Biochemist: The target is an Hpt domain-containing protein from Caulobacteraceae: MSTDPLAALKRRFLDRCREDHDRLTAGLAGEELDRLVHRLAGIAGSFGFVELGETAARIDMARSEGVMPSRGDLEALSRALEALRDPDRSGAR

The starting nanobody, numbered sequentially, is: QVQLQESGGGLVQAGGSLRLSCAASGNISSIDAIGWYRQAPGKEREFVAAIMPSGKPAYADSVKGRFTISRDNAKNTVYLQMNSLKPEDTAVYYCASDFGDYWGQGTQVTVSS

The two are predicted to dock like this:
């Protein structure tokens, strides 16, 4: 039977989020971190992951202004990505 | 390494049609899904439609039956045919690949009542 194409697309987005979390856990920093947060800020809300998108946007804004992102926001980003590795826990759409 | 260029936006009356194009260039062999996202003033950017490497399309519920996404592999171009346009479709439309790794500049679509 056919699968829902939108659900398949969202699964591919979540696969990217798993990669993002792995990279962040491995110590991603600098320009690569900037690109990761900019991407998530631009797209995560589009797939219904509003908290992830908003957290990424706060970090993106801080770095664009030359300000160090708060440790709390970086921890929140990591936790939001970790939660998406287990969709059963998130109850995500 | 990938450049995306949108075109085809403009002003159209409600009920009308527009076709947007997203031309991809650069290292395009590694591109996954390519899609369209839109942002109206004061609103969050929202998903519109995407086409996977397999050619399978996906649509937001708000545009199903009115919009059609397609791909011309020979031209490395993705098209969004927008029919039965409504004022609510007014937005800047962005082409993006790989879930936001690469973005076009955006093209304005304005649907007048």
């Amino acid at each position: 039977m056919s699968t829902d194409p939108l659900a398949a697309l969202k699964r591919r987005f979540l696969d990217r989020c798993r990669e993002d979390h792995d990279r962040l856990t491995a110590g991603l920093a600098g320009e690569e971190l900037d690109r990761l947060v900019h991407r998530l800020a631009g797209i995560a809300g589009s797939f219904g992951f509003v908290e992830l998108g908003e957290t990424a946007a706060r970090i993106d804004m801080a770095r664009s202004e030359g300000v160090m992102p708060s440790r709390g926001d970086l921890e929140a980003l990591s936790r939001a990505l970790e939660a998406l590795r287990d969709p059963d826990r998130s109850g995500a759409r | 390494q990938v450049q995306l260029q949108e075109s085809g936006g403009g002003l159209v009356q409600a009920g009308g049609s527009l076709r947007l194009s997203c031309a991809a260039s650069g290292n395009i062999s590694s591109i996954d899904a390519i899609g369209w996202y839109r942002q109206a003033p004061g609103k969050e950017r929202e998903f519109v439609a995407a086409i996977m490497p397999s050619g399978k399309p996906a649509y937001a519920d708000s545009v199903k039956g009115r919009f059609t996404i397609s791909r011309d592999n020979a031209k490395n171009t993705v098209y969004l045919q927008m029919n039965s346009l409504k004022p609510e479709d007014t937005a800047v439309y962005y082409c993006a690949s790989d879930f936001g790794d690469y973005w076009g500049q955006g093209t304005q679509v304005t649907v007048s009542s």

Structural biologist: Every structure and binding outcome here is predicted from a model of the interface, not measured.

Biochemist: The first trial changes the binder's Ala33 to Leu in CDR1 and Pro57 to Thr in CDR2. What happens?

Structural biologist: Predicted affinity increases. Ala33 grazes target Leu9, while leucine also reaches Arg12. Position 57 brushes target Pro5 either way, and binder Asp101 stops packing on target Arg39. These small shifts don't clearly explain the gain. Both mutations enter the template, the best design so far.

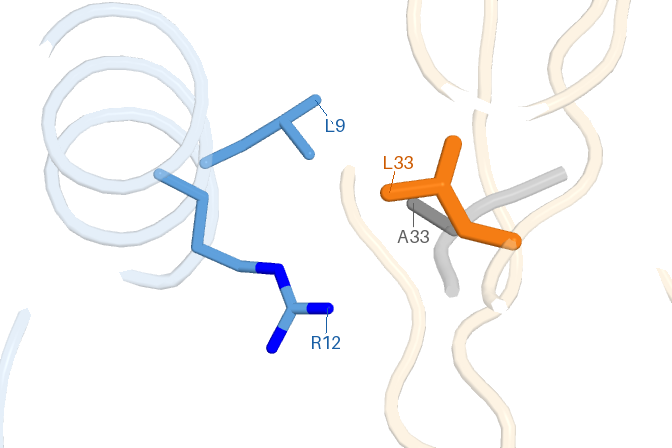
Ala33 to Leu near target Leu9 and Arg12, with the old side chain gray, the new orange and the target's residues blue. In every panel, a dashed line is a polar contact in that particular model; the discussion ignores those that don't recur across predictions.

Biochemist: What about Met52 to Asp in CDR2, with Phe99 to Ile in CDR3?

Structural biologist: Computed binding goes down. Phe99 rests against target Leu9, Arg12, Phe13 and Phe47; isoleucine trades Phe47 for Arg16. Position 52 shifts its light contact from target Arg12 to Pro5. Binder Asp98 gains a salt bridge to Arg12, but the binder's framework Tyr37 and Phe47 both lose target Phe47, suggesting a loosened hydrophobic core.

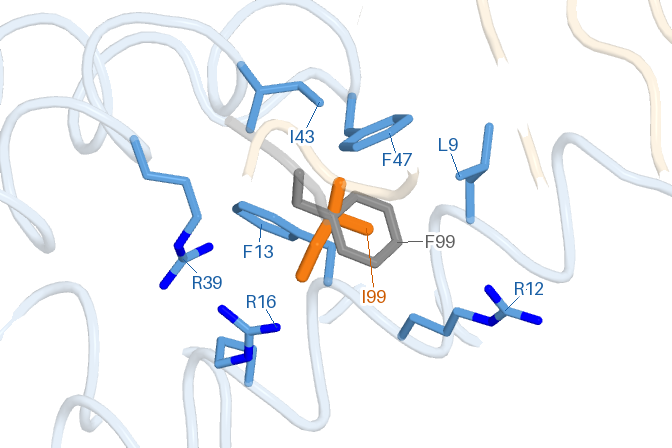
Phe99 to Ile among target Leu9, Arg12, Phe13, Arg16 and Phe47.

Biochemist: And Ala50 to Val in CDR2, with Asp101 to Val in CDR3?

Structural biologist: That is expected to be a much weaker binder. Either residue at 50 lies against target Leu9. Asp101, however, forms salt bridges with target Arg16 and Arg39, which uncharged valine only skims. Losing those charge pairs is the likelier cause.

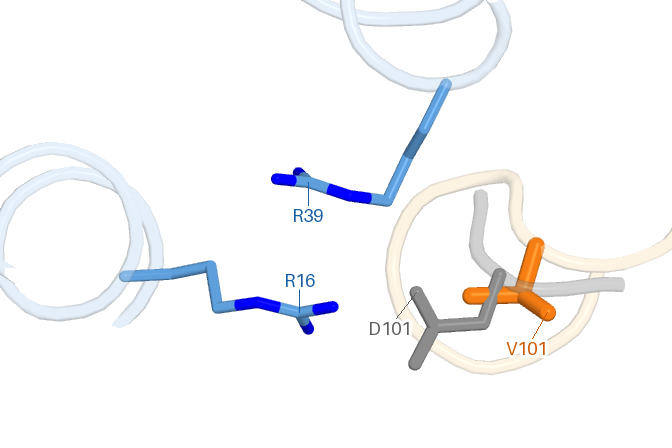
Asp101 to Val beside target Arg16 and Arg39.

Biochemist: Next come Leu33 to Gln and, in CDR3, Asp98 to Tyr.

Structural biologist: Predicted affinity decreases sharply. Gln33 replaces leucine's faint contacts with a hydrogen bond to target Arg12. Tyr98 leans on target Arg16, without Asp98's backbone hydrogen bond to it. Removing an acid near these arginines may be costly, though either mutation could be responsible.

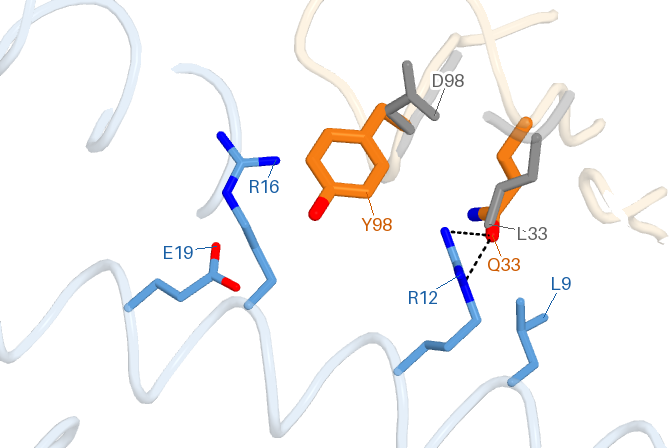
Asp98 to Tyr and Leu33 to Gln, with target Leu9, Arg12, Arg16 and Glu19.

Biochemist: How do Met52 to Glu and Ala58 to Trp, both in CDR2, fare?

Structural biologist: Computed binding is essentially unchanged, so the template stays. Glu52 turns a glancing contact with target Arg12 into a salt bridge. Ala58 sits against target Pro5 and Leu9, whereas tryptophan covers Leu6 and Leu9, and binder Ala50 loses Leu9. Gains and losses may cancel.

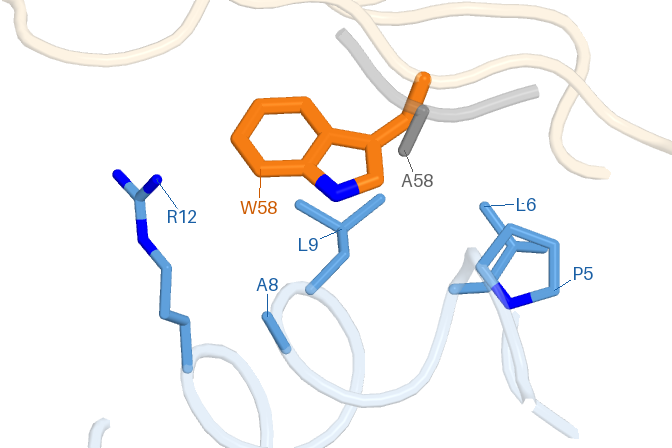
Ala58 to Trp near target Pro5, Leu6, Ala8, Leu9 and Arg12.

Biochemist: Take Ala58 to Thr with Asp101 to Glu.

Structural biologist: The pair is expected to give a weaker binder. Thr58 adds target Leu6 to alanine's contacts, and Glu101 keeps both salt bridges while also packing on target Arg39. Nothing is visibly lost, so the contacts leave the decline unexplained.

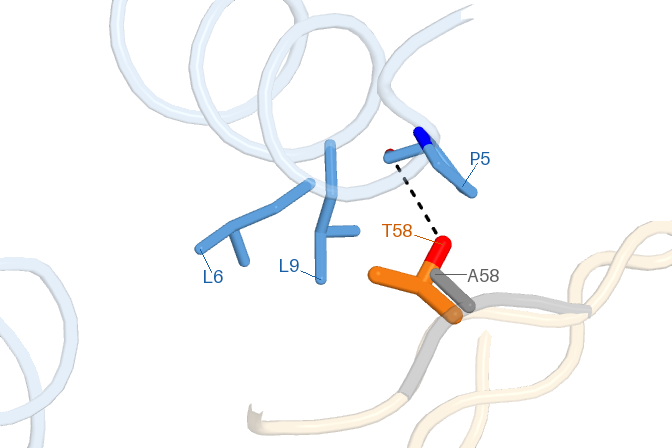
Ala58 to Thr beside target Pro5, Leu6 and Leu9.

Biochemist: What do Leu33 to Trp and Ala50 to Tyr do?

Structural biologist: Computed binding goes down steeply. Trp33 presses on target Leu9 and Arg12, which leucine only grazes, and Tyr50 keeps alanine's contact with Leu9. Yet binder Tyr37 and Phe47 lose target Phe47. Two bulky rings may prop the framework away from the target.

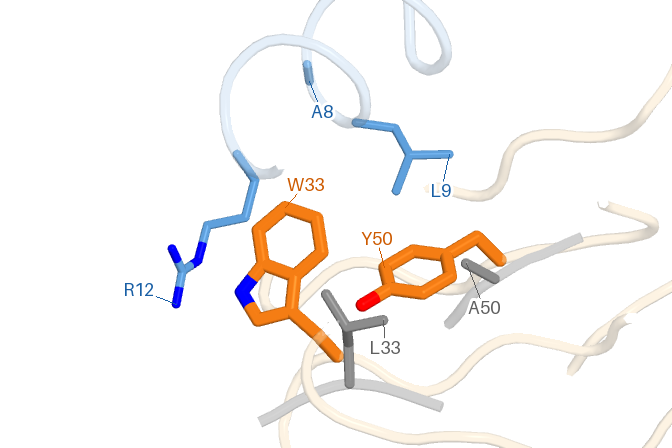
Leu33 to Trp and Ala50 to Tyr, with target Ala8, Leu9 and Arg12.

Biochemist: And Ala58 to Phe with Asp101 to Glu?

Structural biologist: Predicted affinity decreases. Phe58 exchanges target Pro5 for Leu6 and Ala8 while keeping Leu9, which binder Ala50 loses. Glu101 adds target Arg35 to its salt bridges. Both declines with Glu101 hint that the shorter aspartate fits better, but position 58 changes each time too.

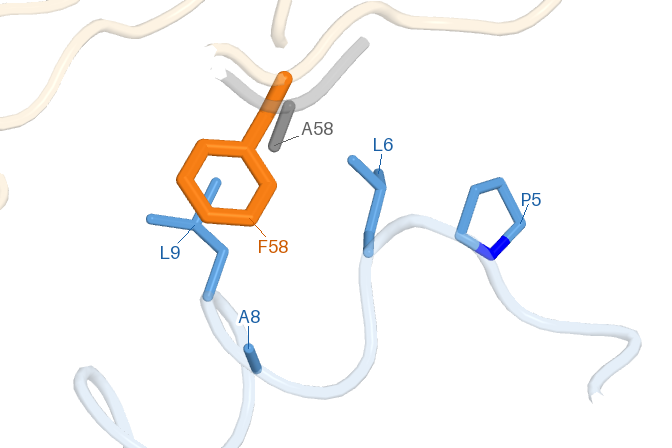
Ala58 to Phe beside target Pro5, Leu6, Ala8 and Leu9.

Biochemist: Now Asp98 to Tyr with Phe99 to Asp.

Structural biologist: This is expected to be a far weaker binder, and the model cannot place it reliably. The template's backbone hydrogen bond to target Arg16 and Phe99's ring contacts are therefore in doubt. Burying a charge against target Leu9, Phe13 and Phe47 would plausibly be expensive.

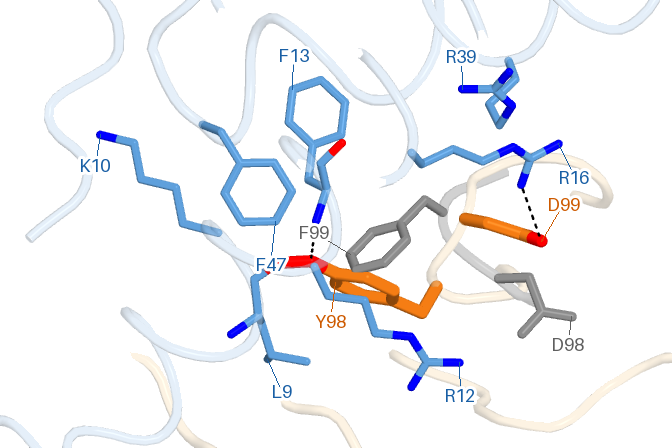
Phe99 to Asp and Asp98 to Tyr, with target Leu9, Arg12, Phe13, Arg16 and Phe47.

Biochemist: What follows from Tyr59 to Val in CDR2, with Phe99 to Ile?

Structural biologist: Computed binding goes down. Position 59 gives up a slight touch on target Leu6. Ile99 gains target Arg16 but loses Leu9 and Phe47, and the binder's framework again lets go of target Phe47. That repeats the earlier Ile99 pattern, suggesting a branched chain fills this site less well than the ring.

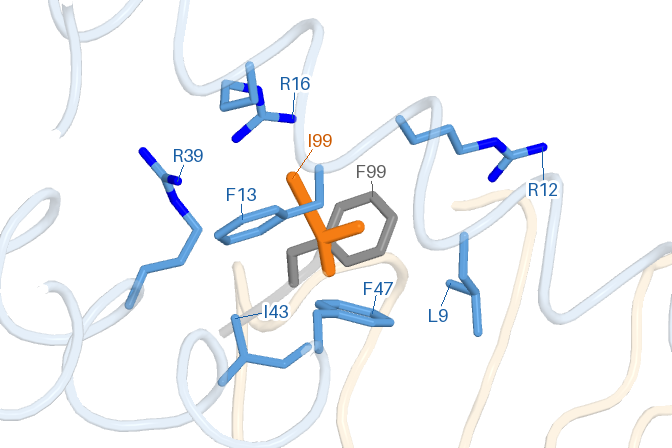
Phe99 to Ile amid target Leu9, Arg12, Phe13, Arg16 and Phe47.

Biochemist: How about Phe99 to Val with its CDR3 neighbour Gly100 to Val?

Structural biologist: Predicted affinity decreases greatly, and no dependable binding arrangement emerges. In the template, Gly100 lies just against target Arg39 and Ile43. Valine might crowd that spot while underfilling the space Phe99 occupies.

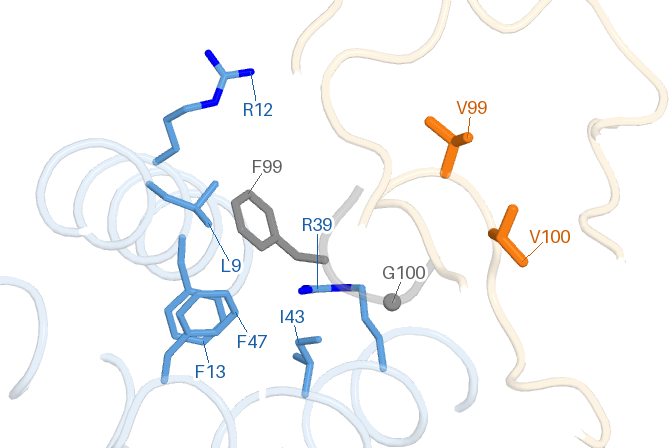
Phe99 to Val and Gly100 to Val, overlaid on the template's pose near target Phe13, Arg39, Ile43 and Phe47.

Biochemist: And Phe99 to Tyr with Gly100 to Val?

Structural biologist: Again computed binding drops far, with the placement uncertain. Tyrosine preserves the ring, so underfilling cannot be the whole story. Its hydroxyl may suit the nonpolar site poorly, or Val100 may be disruptive by itself.

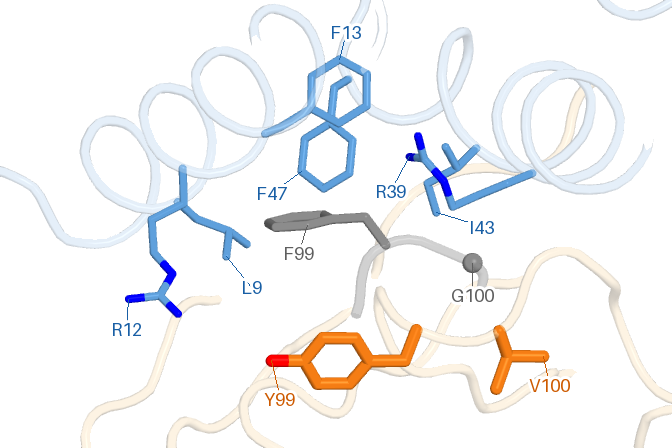
Phe99 to Tyr and Gly100 to Val, overlaid on the template's pose near target Phe13, Arg39, Ile43 and Phe47.

Biochemist: Consider Met52 to Tyr with Gly100 to Arg.

Structural biologist: A much weaker binder is expected, with no trustworthy pose to show new contacts. Arginine would bring bulk and positive charge to glycine's spot beside target Arg39. Tyrosine's effect, where methionine brushes target Arg12, can't be separated out.

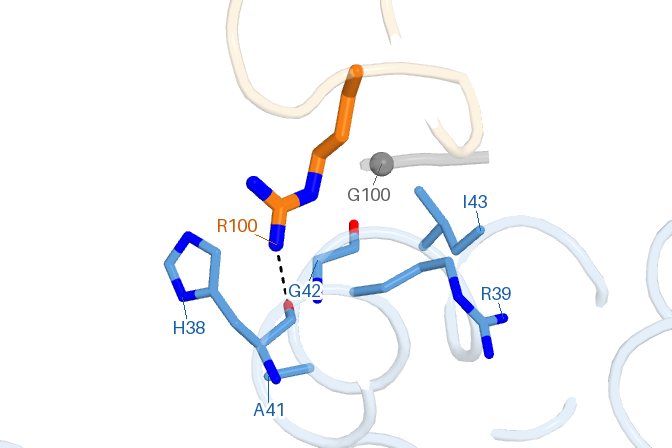
Gly100 to Arg near target His38, Arg39, Gly42 and Ile43.

Biochemist: What about Phe99 to Met with Asp101 to Glu?

Structural biologist: Predicted affinity decreases. Met99 keeps target Leu9, Phe13 and Phe47 and swaps Arg12 for Ile43, while Glu101 retains both salt bridges. Binder Met52 gains target Leu9, but binder Tyr37 and Phe47 lose target Phe47. A flexible chain may support that cluster less well than a ring, though Glu101 could contribute.

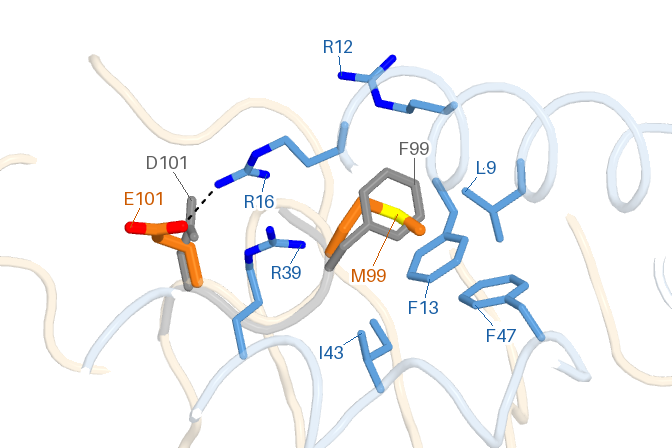
Phe99 to Met and Asp101 to Glu, with target Leu9, Phe13, Arg16, Arg39, Ile43 and Phe47.

Biochemist: Then Met52 to Tyr with Pro53 to Arg, also in CDR2?

Structural biologist: Computed binding goes up, and both mutations join the template. Where methionine only brushes target Arg12, Tyr52 settles against Leu9 and Arg12; an aromatic ring suits both leucine and arginine's long side chain. Neither residue at 53 makes lasting target contact, though arginine could alter the loop. Tyr52 is the more plausible contributor, which points to Arg100 as the earlier problem.

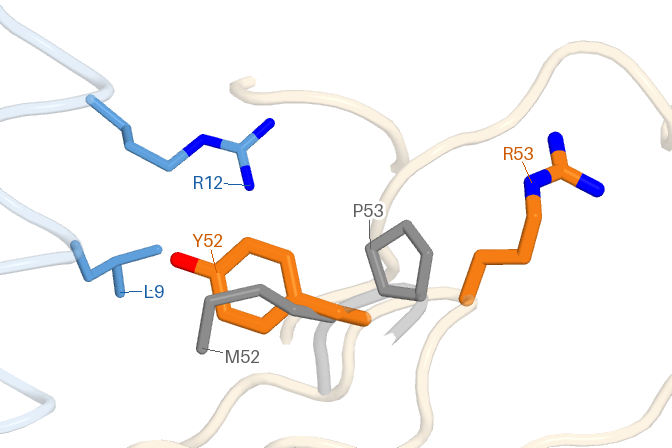
Met52 to Tyr and Pro53 to Arg, with target Leu9 and Arg12.

Biochemist: On that template, what do Phe99 to Tyr and Gly100 to Ser give?

Structural biologist: Predicted affinity falls heavily, and the model finds no convincing pose. Even small serine, replacing glycine beside target Arg39 and Ile43, fails alongside Tyr99. The loop may need glycine's backbone freedom, or tyrosine's hydroxyl may disturb the packing against target Phe13 and Phe47.

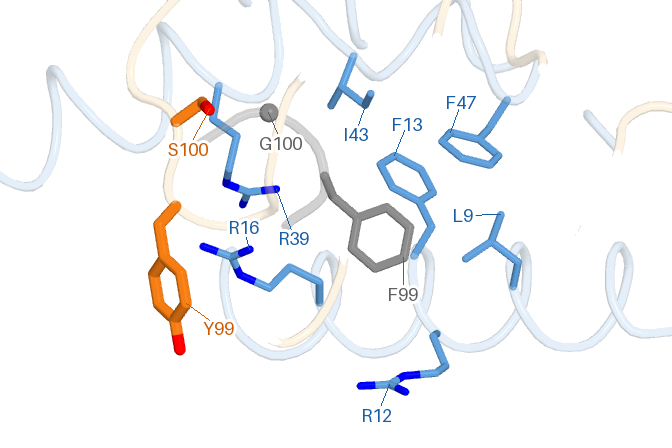
Phe99 to Tyr and Gly100 to Ser, overlaid on the template's pose near target Phe13, Arg39, Ile43 and Phe47.

Biochemist: And Leu33 to Ile with Ala58 to Gly?

Structural biologist: That design is expected to bind much more weakly. Ile33 packs against target Leu9 and Arg12, where leucine here only grazes Leu9. Gly58 loses Leu9 and scarcely reaches target Pro5, and the two Phe47 rings, binder's and target's, part. Alanine's methyl may be a useful filler, though Ile33 could also shift the fit.

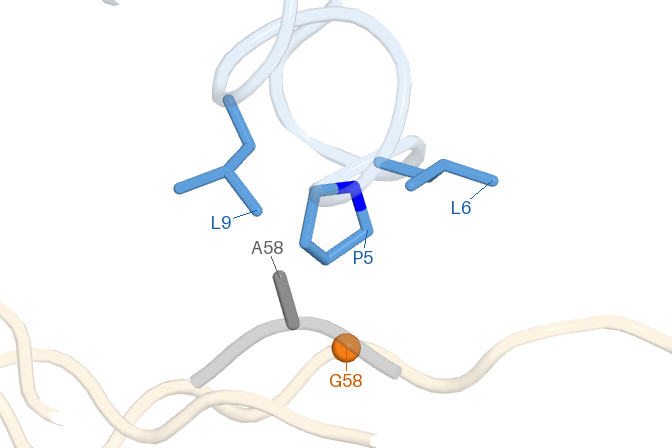
Ala58 to Gly beside target Pro5, Leu6 and Leu9.

Biochemist: What happens with Tyr52 to Leu and Gly100 to Phe?

Structural biologist: Computed binding goes down markedly. Leu52 holds target Arg12 but loses Leu9. Phe100 presses on target Arg39 and Ile43, while binder Trp103 trades Ile43 for target His38, and binder Tyr37 and Phe47 lose target Phe47. The new ring may wedge the framework out of place.

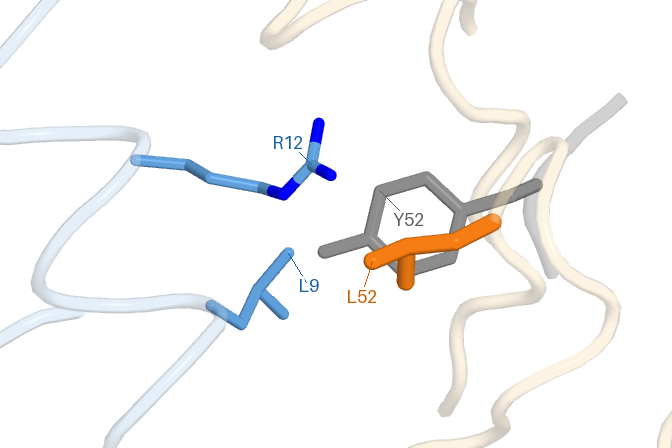
Tyr52 to Leu beside target Leu9 and Arg12.

Biochemist: Which design is best overall?

Structural biologist: The template carrying Ala33 to Leu, Met52 to Tyr, Pro53 to Arg and Pro57 to Thr. It has a confidently modelled interface and is expected to be a much stronger binder than the start: QVQLQESGGGLVQAGGSLRLSCAASGNISSIDLIGWYRQAPGKEREFVAAIYRSGKTAYADSVKGRFTISRDNAKNTVYLQMNSLKPEDTAVYYCASDFGDYWGQGTQVTVSS

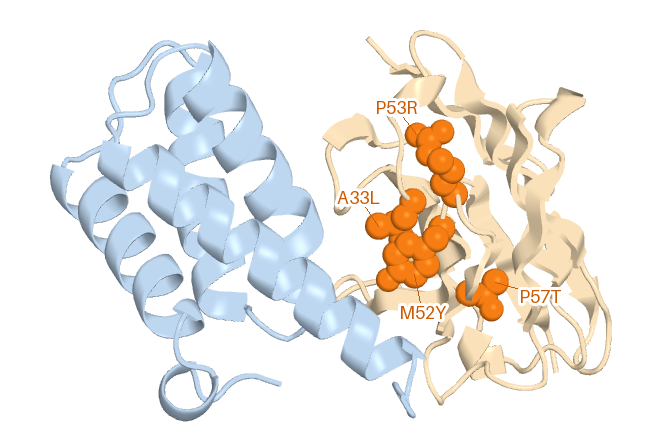
The final complex, with the target pale blue, the binder pale orange and side chains differing from the start as orange spheres.

Biochemist: So what does this target want from a binder?

Structural biologist: The predictions favor a hydrophobic core with acids alongside. Binder Phe99 and framework Tyr37, Phe47 and Trp103 cover a helical surface including target Leu6, Leu9, Phe13, Ile43 and Phe47. Binder Asp32 pairs with target Arg12, Asp101 pairs with Arg16 and Arg39, and Asp98 makes a backbone hydrogen bond to Arg16. Around target Leu9, the favored binder has tyrosine at 52, leucine at 33 and small alanines at 50 and 58, although Trp58 is tolerated alongside Glu52.

The predictions disfavor replacing Phe99 or Gly100, removing or lengthening the acid at 101, and adding bulk at 33 and 50 together. Because mutations come in pairs, these single-position preferences are inferences. Most consistently, new contacts do not raise predicted affinity when the binder's framework loses its hold on target Phe47.